# Designing a minibinder against ribonuclease VapC

The target is ribonuclease VapC from Rhodospirillales, or possibly one domain of it. Its binding site is mostly helical, with aromatic and aliphatic side chains bordered by polar residues and loops.

Target sequence: MVVVDASVAVKWFVPEENWPVARRLLTLDLAMVAPDILAMETMSALLRKHRRREVVDQLPGQALGLLAALRVEAVPHGPLLREATALSLRCRHAVCDCFYLLVAQRRGLPLATFDRRLAALAGSLAIPLWSPDRVQEAP

Starting binder, 64 residues: MAKTEEELKREAREAIREVVKAQLSRQLGGRPVRRADLTDEVLDELRRAYPDVGEDFFEEFRRQ

Predicted starting complex, target first:
């Protein structure tokens, strides 16, 4: 299993930098999990791209349906909010990103992200990062 | 260089097609999707899951 964030999910629908790496995650037989804010954060990012005229009008709605159909396991954020707030204060990092770290930490799962600040924070918390090269580098 | 509306439409359609293919592969246990897997029942399920993509998308998807 792997925890995925919005930076990964956006690249499923928008061919920006590293999108083939994000797409490869979908082709693996690997269960995906995320805090239940994933869809909201993904739509927020796509709507920002739409305001910048980087995606067509239809894309955010189409992506919402596709994301639901991918069956990413949704972990409720409400029970995590107090701990996410405390982590956000300690690390001076956005509280929404802290939910992804907590899900990964509590489940003992690697985190897949293209957000360099989130990846660095995961490293400082000893949370493993998912890498496609790790799959190809089997003994 | 700024992308044209036609380039953005093509990119969206390609991305959605690849996500749909990946979703089907995951439902099949991770194996590549074959043409025989695209039964009318499977396509009906996809239409329900992706109501915003339009009917012509699914017909083109089956033909390829």
């Amino acid at each position: 299993m792997v925890v995925v964030d919005a930076s990964v999910a956006v690249k499923w629908f928008v061919p920006e930098e590293n999108w083939p790496v994000a797409r490869r995650l979908l082709t693996l037989d690997l269960a995906m999990v995320a805090p239940d804010i994933l869809a909201m954060e993904t739509m927020s990012a796509l709507l920002r791209k739409h305001r910048r005229r980087e995606v067509v009008d239809q894309l955010p709605g189409q992506a919402l349906g596709l994301l639901a159909a991918l069956r990413v396991e949704a972990v409720p954020h409400g029970p995590l909010l107090r701990e996410a707030t405390a982590l956000s204060l300690r690390c001076r990092h956005a509280v929404c990103d802290c939910f992804y770290l907590l899900v990964a930490q509590r489940r003992g799962l690697p985190l897949a992200t293209f957000d360099r600040r989130l990846a660095a924070l995961a490293g400082s918390l000893a949370i493993p990062l998912w890498s496609p090269d790790r799959v190809q580098e089997a003994p | 260089m700024a992308k044209t509306e036609e380039e953005l439409k093509r990119e969206a359609r390609e991305a959605i097609r690849e996500v749909v293919k990946a979703q089907l592969s995951r439902q099949l246990g991770g194996r590549p999707v074959r043409r025989a897997d695209l039964t009318d029942e499977v396509l009906d399920e996809l239409r329900r899951a992706y109501p915003d993509v339009g009917e012509d998308f699914f017909e083109e998807f089956r033909r390829q």

Structures and outcomes are computed, not measured: each effect comes from comparing how a structure prediction model rates the interfaces. Every trial alters the incumbent, the best design so far.

## Trial 1: A22I/Y50R

What does A22I/Y50R do to the starting design? It ranks lower. Binder A22, in the first helix, rests on target L26, and the binder's loop residue Y50 covers target G65, L66 and A69. The variant cannot be placed reliably; arginine may suit that nonpolar patch poorly, though either substitution could be responsible.

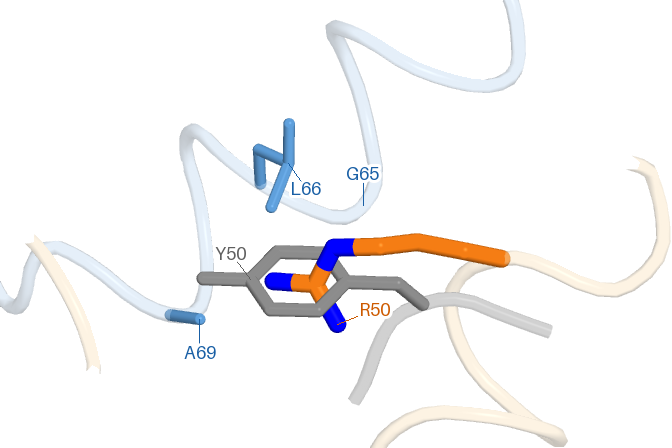
Y50R beside target G65, L66 and A69, with the old side chain gray, the new one orange and target residues blue. Here and below, any dashes link polar atoms that lie close in one sampled model; only those that persist from model to model count as bonds in the text.

## Trial 2: E5D/I16L/E18D/Y50H

How does E5D/I16L/E18D/Y50H fare? By the model, it is less likely to bind. In the incumbent, I16 and Y50 share target L66, E18 meets target R23, and E5 grazes target V56. No dependable arrangement emerges, so the contacts cannot identify a cause.

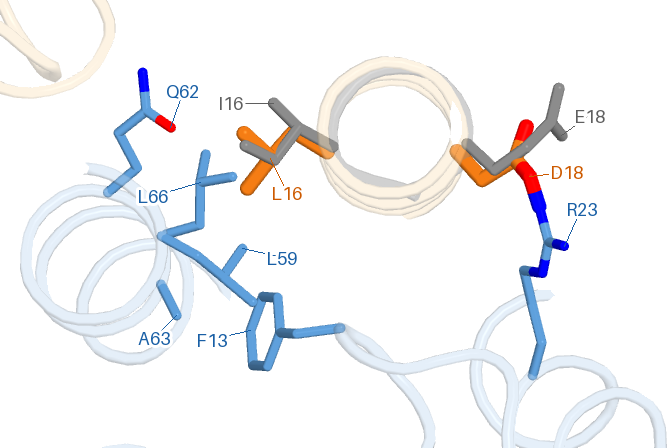
I16L/E18D near target F13, R23, Q62 and L66.

## Trial 3: Q23A

What follows from shortening one side chain, Q23A? The design ranks higher and becomes the incumbent. Glutamine touches target L70, whereas alanine touches both A69 and L70. Binder I16, V20 and Q27 gain contacts with target L59, L66 and R71 respectively, although binder Y50 leaves target A69. A compact nonpolar residue probably lets the helix settle more closely.

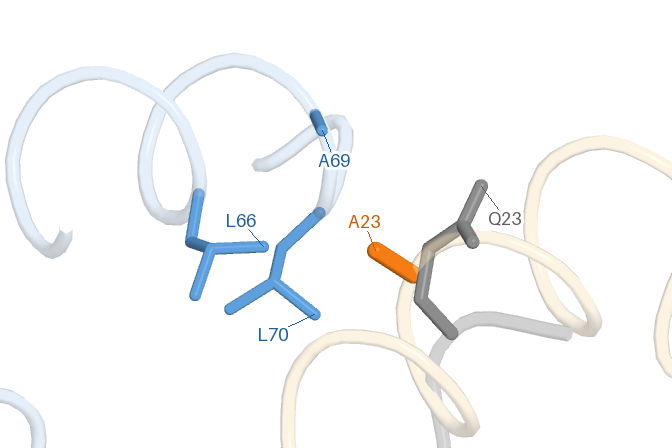
Q23A beside target L66, A69 and L70.

## Trial 4: A23F/Q27V

And A23F/Q27V? It ranks far worse, with no trustworthy placement. Phenylalanine may crowd target A69 and L70, where alanine fits. Valine also cannot reproduce the side-chain hydrogen bond from binder Q27 to the backbone of target A69.

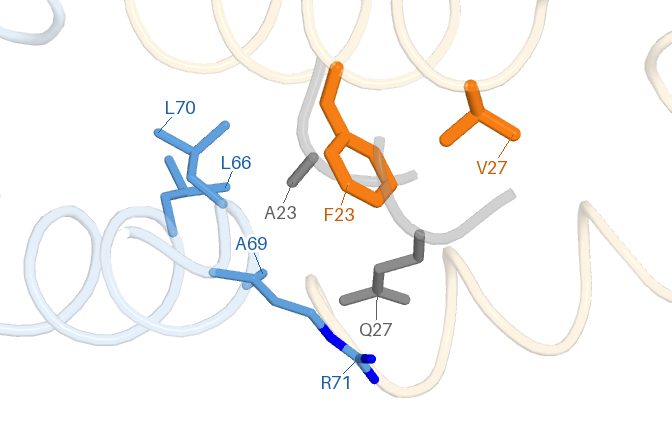
A23F/Q27V near target A69, L70 and R71.

## Trial 5: A15W/V20A

Does A15W/V20A help or hurt? The modelled interaction gets much weaker. In the incumbent's first helix, A15 lies against target F13 and V20 against target L66. The variant's position is uncertain; excess bulk at the first spot or too little at the second could explain this.

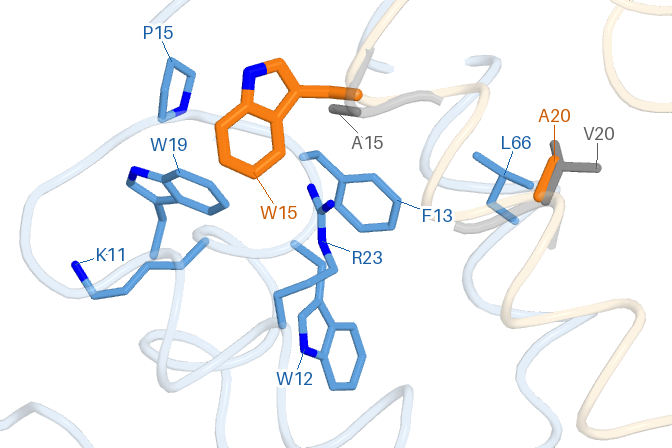
A15W/V20A among target W12, F13, W19 and L66.

## Trial 6: E18G/V19I/A23R/R26F

Where does E18G/V19I/A23R/R26F rank? Far lower, without a reliable docking. Binder V19 nestles among target W12, F13, L66 and L70, while binder R26 donates hydrogen bonds to the target backbone at L25, L26, L28 and L30. Phenylalanine cannot supply those bonds, but crowding at binder positions 19 and 23, or a helix loosened by glycine, may also contribute.

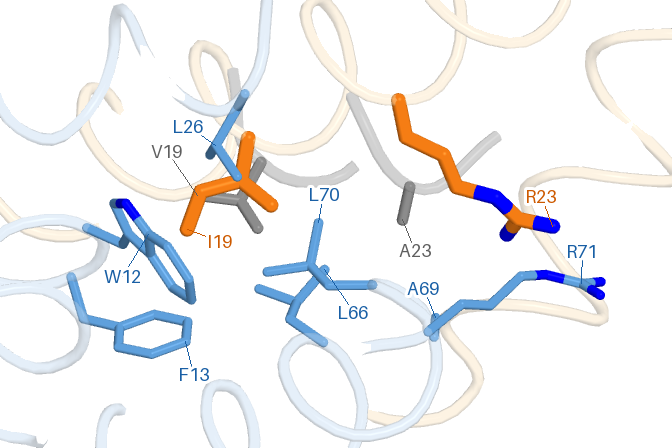
V19I/A23R facing target W12, F13, L66 and L70.

## Trial 7: L8A/R26N

What comes of L8A/R26N? It is expected to be a much weaker binder. The model settles on no convincing complex. Both side chains shorten, plausibly giving up binder L8's contact with target E54 and binder R26's reach to the target backbone.

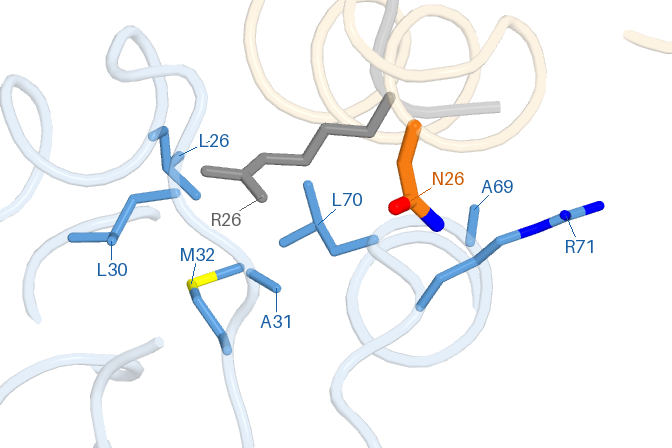
R26N, overlaid on the earlier design's pose, near target L26, L30 and M32.

## Trial 8: K9R/V20I

How does K9R/V20I compare? It ranks better and is carried forward. Arginine rests on target V56, which lysine only brushes, and isoleucine keeps the contact with target L66 while offering more nonpolar surface. Binder D52 gains a hydrogen bond to target Q58. Neither substitution is tested alone.

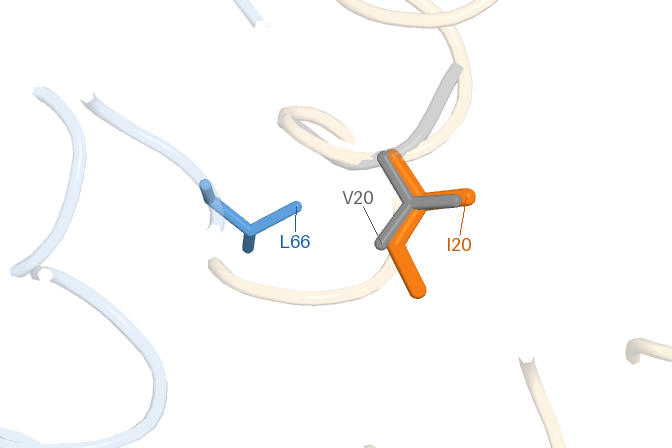
V20I beside target L66.

## Trial 9: R9G/A15P/I16V

What happens with R9G/A15P/I16V? The modelled interaction weakens. Proline adds target P15 and W19 to alanine's F13 contact, but glycine hardly reaches target V56, and valine only skims target L59 and L66. Binder E11 also loses target P15. Thinner packing is a plausible cause, as is the tendency of glycine and proline to disrupt helices.

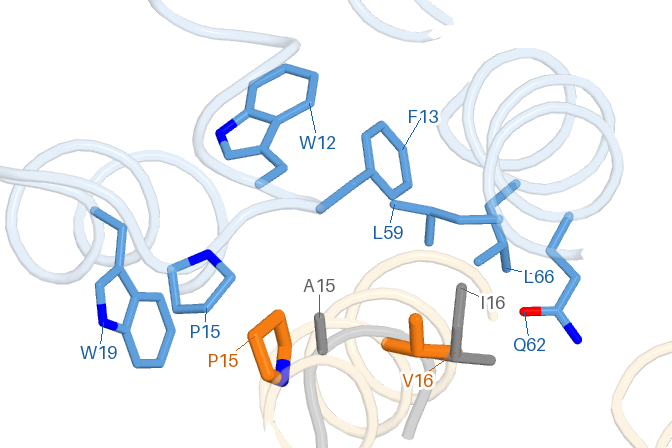
A15P/I16V near target F13, P15, W19, L59 and L66.

## Trial 10: R9W/R26Y

What if two arginines turn aromatic, in R9W/R26Y? The design ranks far lower. Tryptophan touches target Q58 as well as V56, and tyrosine lies against target M32 and L70. However, of binder R26's hydrogen bonds, only that to target L30 survives, and binder D52 releases target Q58. The added packing apparently does not repay these losses.

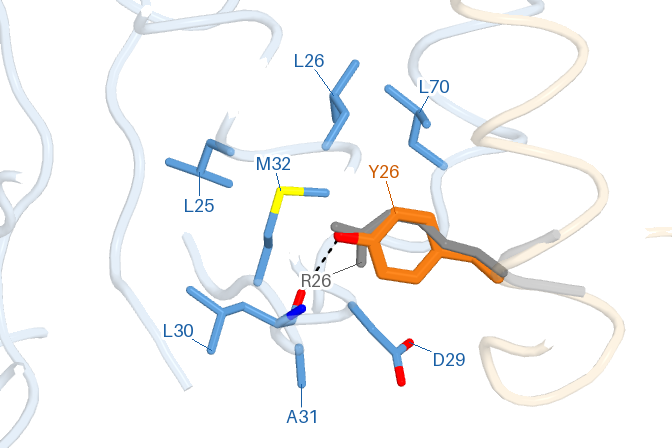
R26Y beside target L30, M32 and L70.

## Trial 11: R26K/Y50R

How does the model judge R26K/Y50R? As far less likely to bind. Lysine keeps the charge but bonds to the target backbone only at L28, suggesting that arginine's broad array of donors matters. Binder R50 trades tyrosine's packing on target Q62 and L66 for a potentially repulsive place near target R71. The whole binder shifts, so the effects are hard to separate.

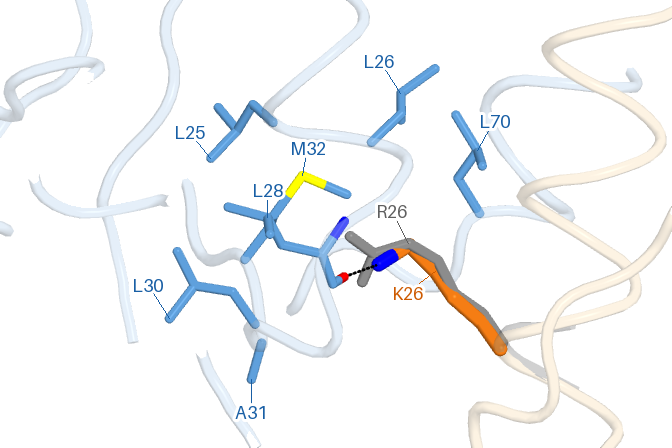
R26K near target L26, L28, L30 and L70.

## Trial 12: E11D/A49L

What is the effect of E11D/A49L? It ranks higher, giving a new incumbent. Aspartate preserves glutamate's contact with target P15. In the binder's second helix, residue 49 goes from grazing target Q62 to hydrogen bonding with it. That bond uses the binder's backbone, so any benefit from leucine may be indirect.

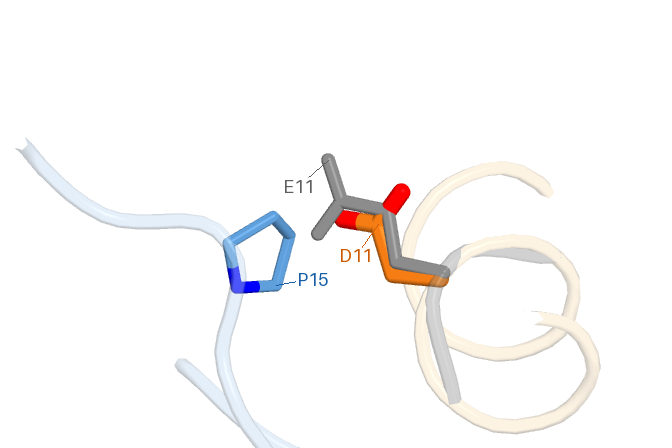
E11D beside target P15.

## Trial 13: M1P/E5Q/A23V/G54A

Where does M1P/E5Q/A23V/G54A lead? The modelled interaction gets stronger, and all four are kept. Valine, like alanine, sits on target A69 and L70, perhaps filling the space better; the other three have little or no target contact. Binder I16 and D52 gain contacts with target Q62, while binder Q27 and L49 lose their hydrogen bonds. No single cause stands out.

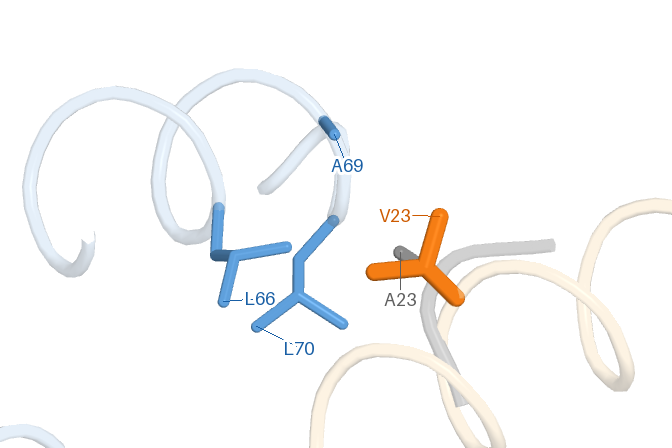
A23V facing target L66, A69 and L70.

## Trial 14: K3R/E18A

Does K3R/E18A move the ranking? It stays about level, so the incumbent remains. Binder position 3 loses only a glancing touch on target P15, and alanine still meets target R23. Binder E14 forms a salt bridge with that arginine, possibly compensating for the removed glutamate.

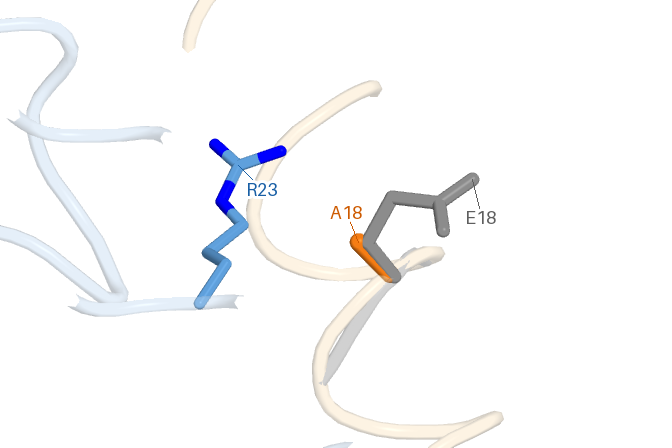
E18A beside target R23.

## Trial 15: A15S/G30S

What do two serines, A15S/G30S, bring? A far worse ranking. Binder S15 keeps alanine's packing on target F13 and adds hydrogen bonds to that residue's backbone and to target R23. In a binder loop, S30 bonds to target D29, which glycine only grazes. Yet binder D52 loses its bonds to target Q58 and Q62, and binder R26 its packing on target L26. These losses, or the cost of stripping water from hydroxyls, may outweigh the new bonds.

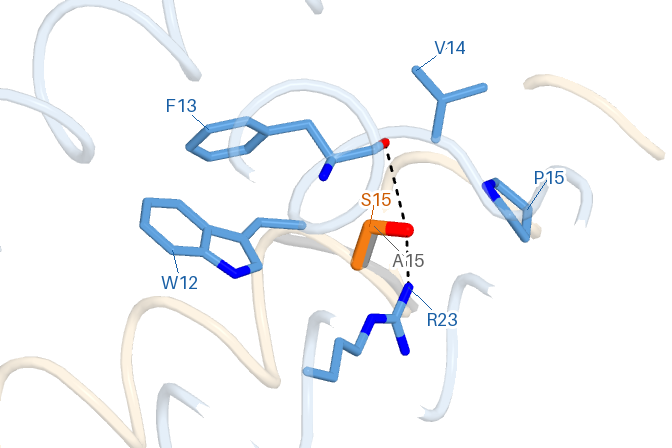
A15S near target F13, P15 and R23.

## Trial 16: I16K/V19A/Y50W

How does I16K/V19A/Y50W turn out? It is expected to be a far weaker binder, and its placement is unresolved. All three original side chains touch target L66, with binder I16 and V19 also reaching target F13. Lysine probably brings charge into this oily patch, alanine may leave a hollow, and tryptophan may not fit.

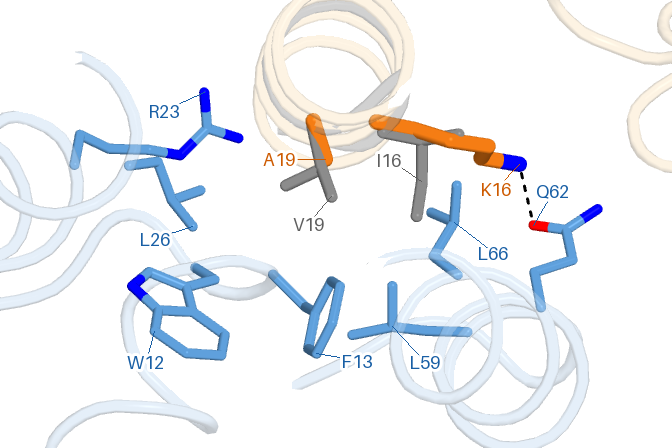
I16K/V19A among target W12, F13, L59 and L66.

## Trial 17: A12Y/D40P/F57L

What about A12Y/D40P/F57L? It ranks better and replaces the incumbent. Alanine scarcely reaches target V56 and L59; tyrosine spreads across target V56, Q58, L59 and Q62, hydrogen bonding to the last. Binder I16 and D52 give up their contacts with target Q62. Tyrosine is the likeliest contributor, since binder positions 40 and 57 make no lasting target contact, but it is not tested alone.

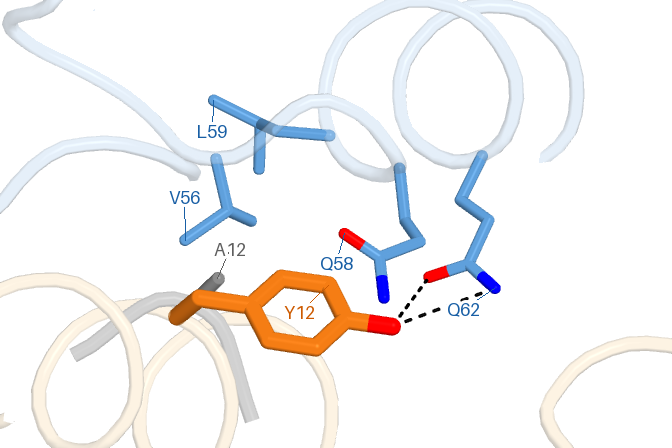
A12Y beside target V56, Q58, L59 and Q62.

## The resulting design

The best design comes from trial 17. It carries M1P/E5Q/K9R/E11D/A12Y/V20I/Q23V/D40P/A49L/G54A/F57L, ranks far higher than the start and has a confidently predicted interface.

Final sequence: PAKTQEELRRDYREAIREVIKAVLSRQLGGRPVRRADLTPEVLDELRRLYPDVAEDLFEEFRRQ

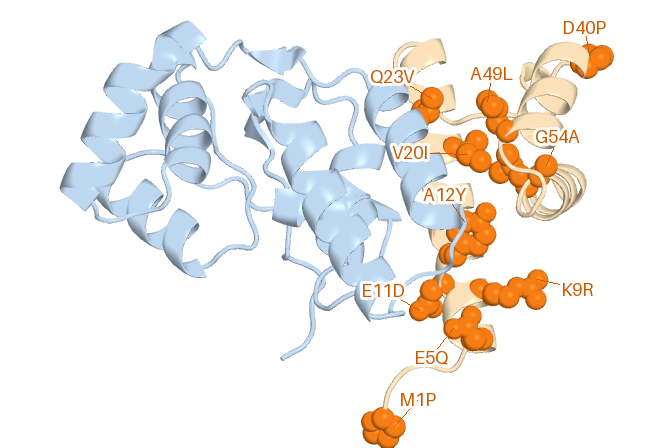
The final complex, with the target pale blue, the binder pale orange and side chains that differ from the start as orange spheres.

## What this target wants from a binder

The predictions favor a helix with a closely fitted nonpolar face. Binder I16, V19 and I20 surround target L66, alanines at binder positions 15 and 22 meet target F13 and L26, and alanine or valine at binder position 23 suits target A69 and L70.

Hydrogen bonds flank this face. On one side, binder R26 engages the target backbone at L25, L28 and L30. On the other, binder Y12, D52 and the L49 backbone engage target Q58 and Q62, with binder Y50 packed nearby.

Most substitutions come in groups, so the cautions are inferences. On the binder, the predictions argue against replacing R26 or Y50, departing from alanine at 15, shrinking or charging the nonpolar core, and putting a large side chain at 23.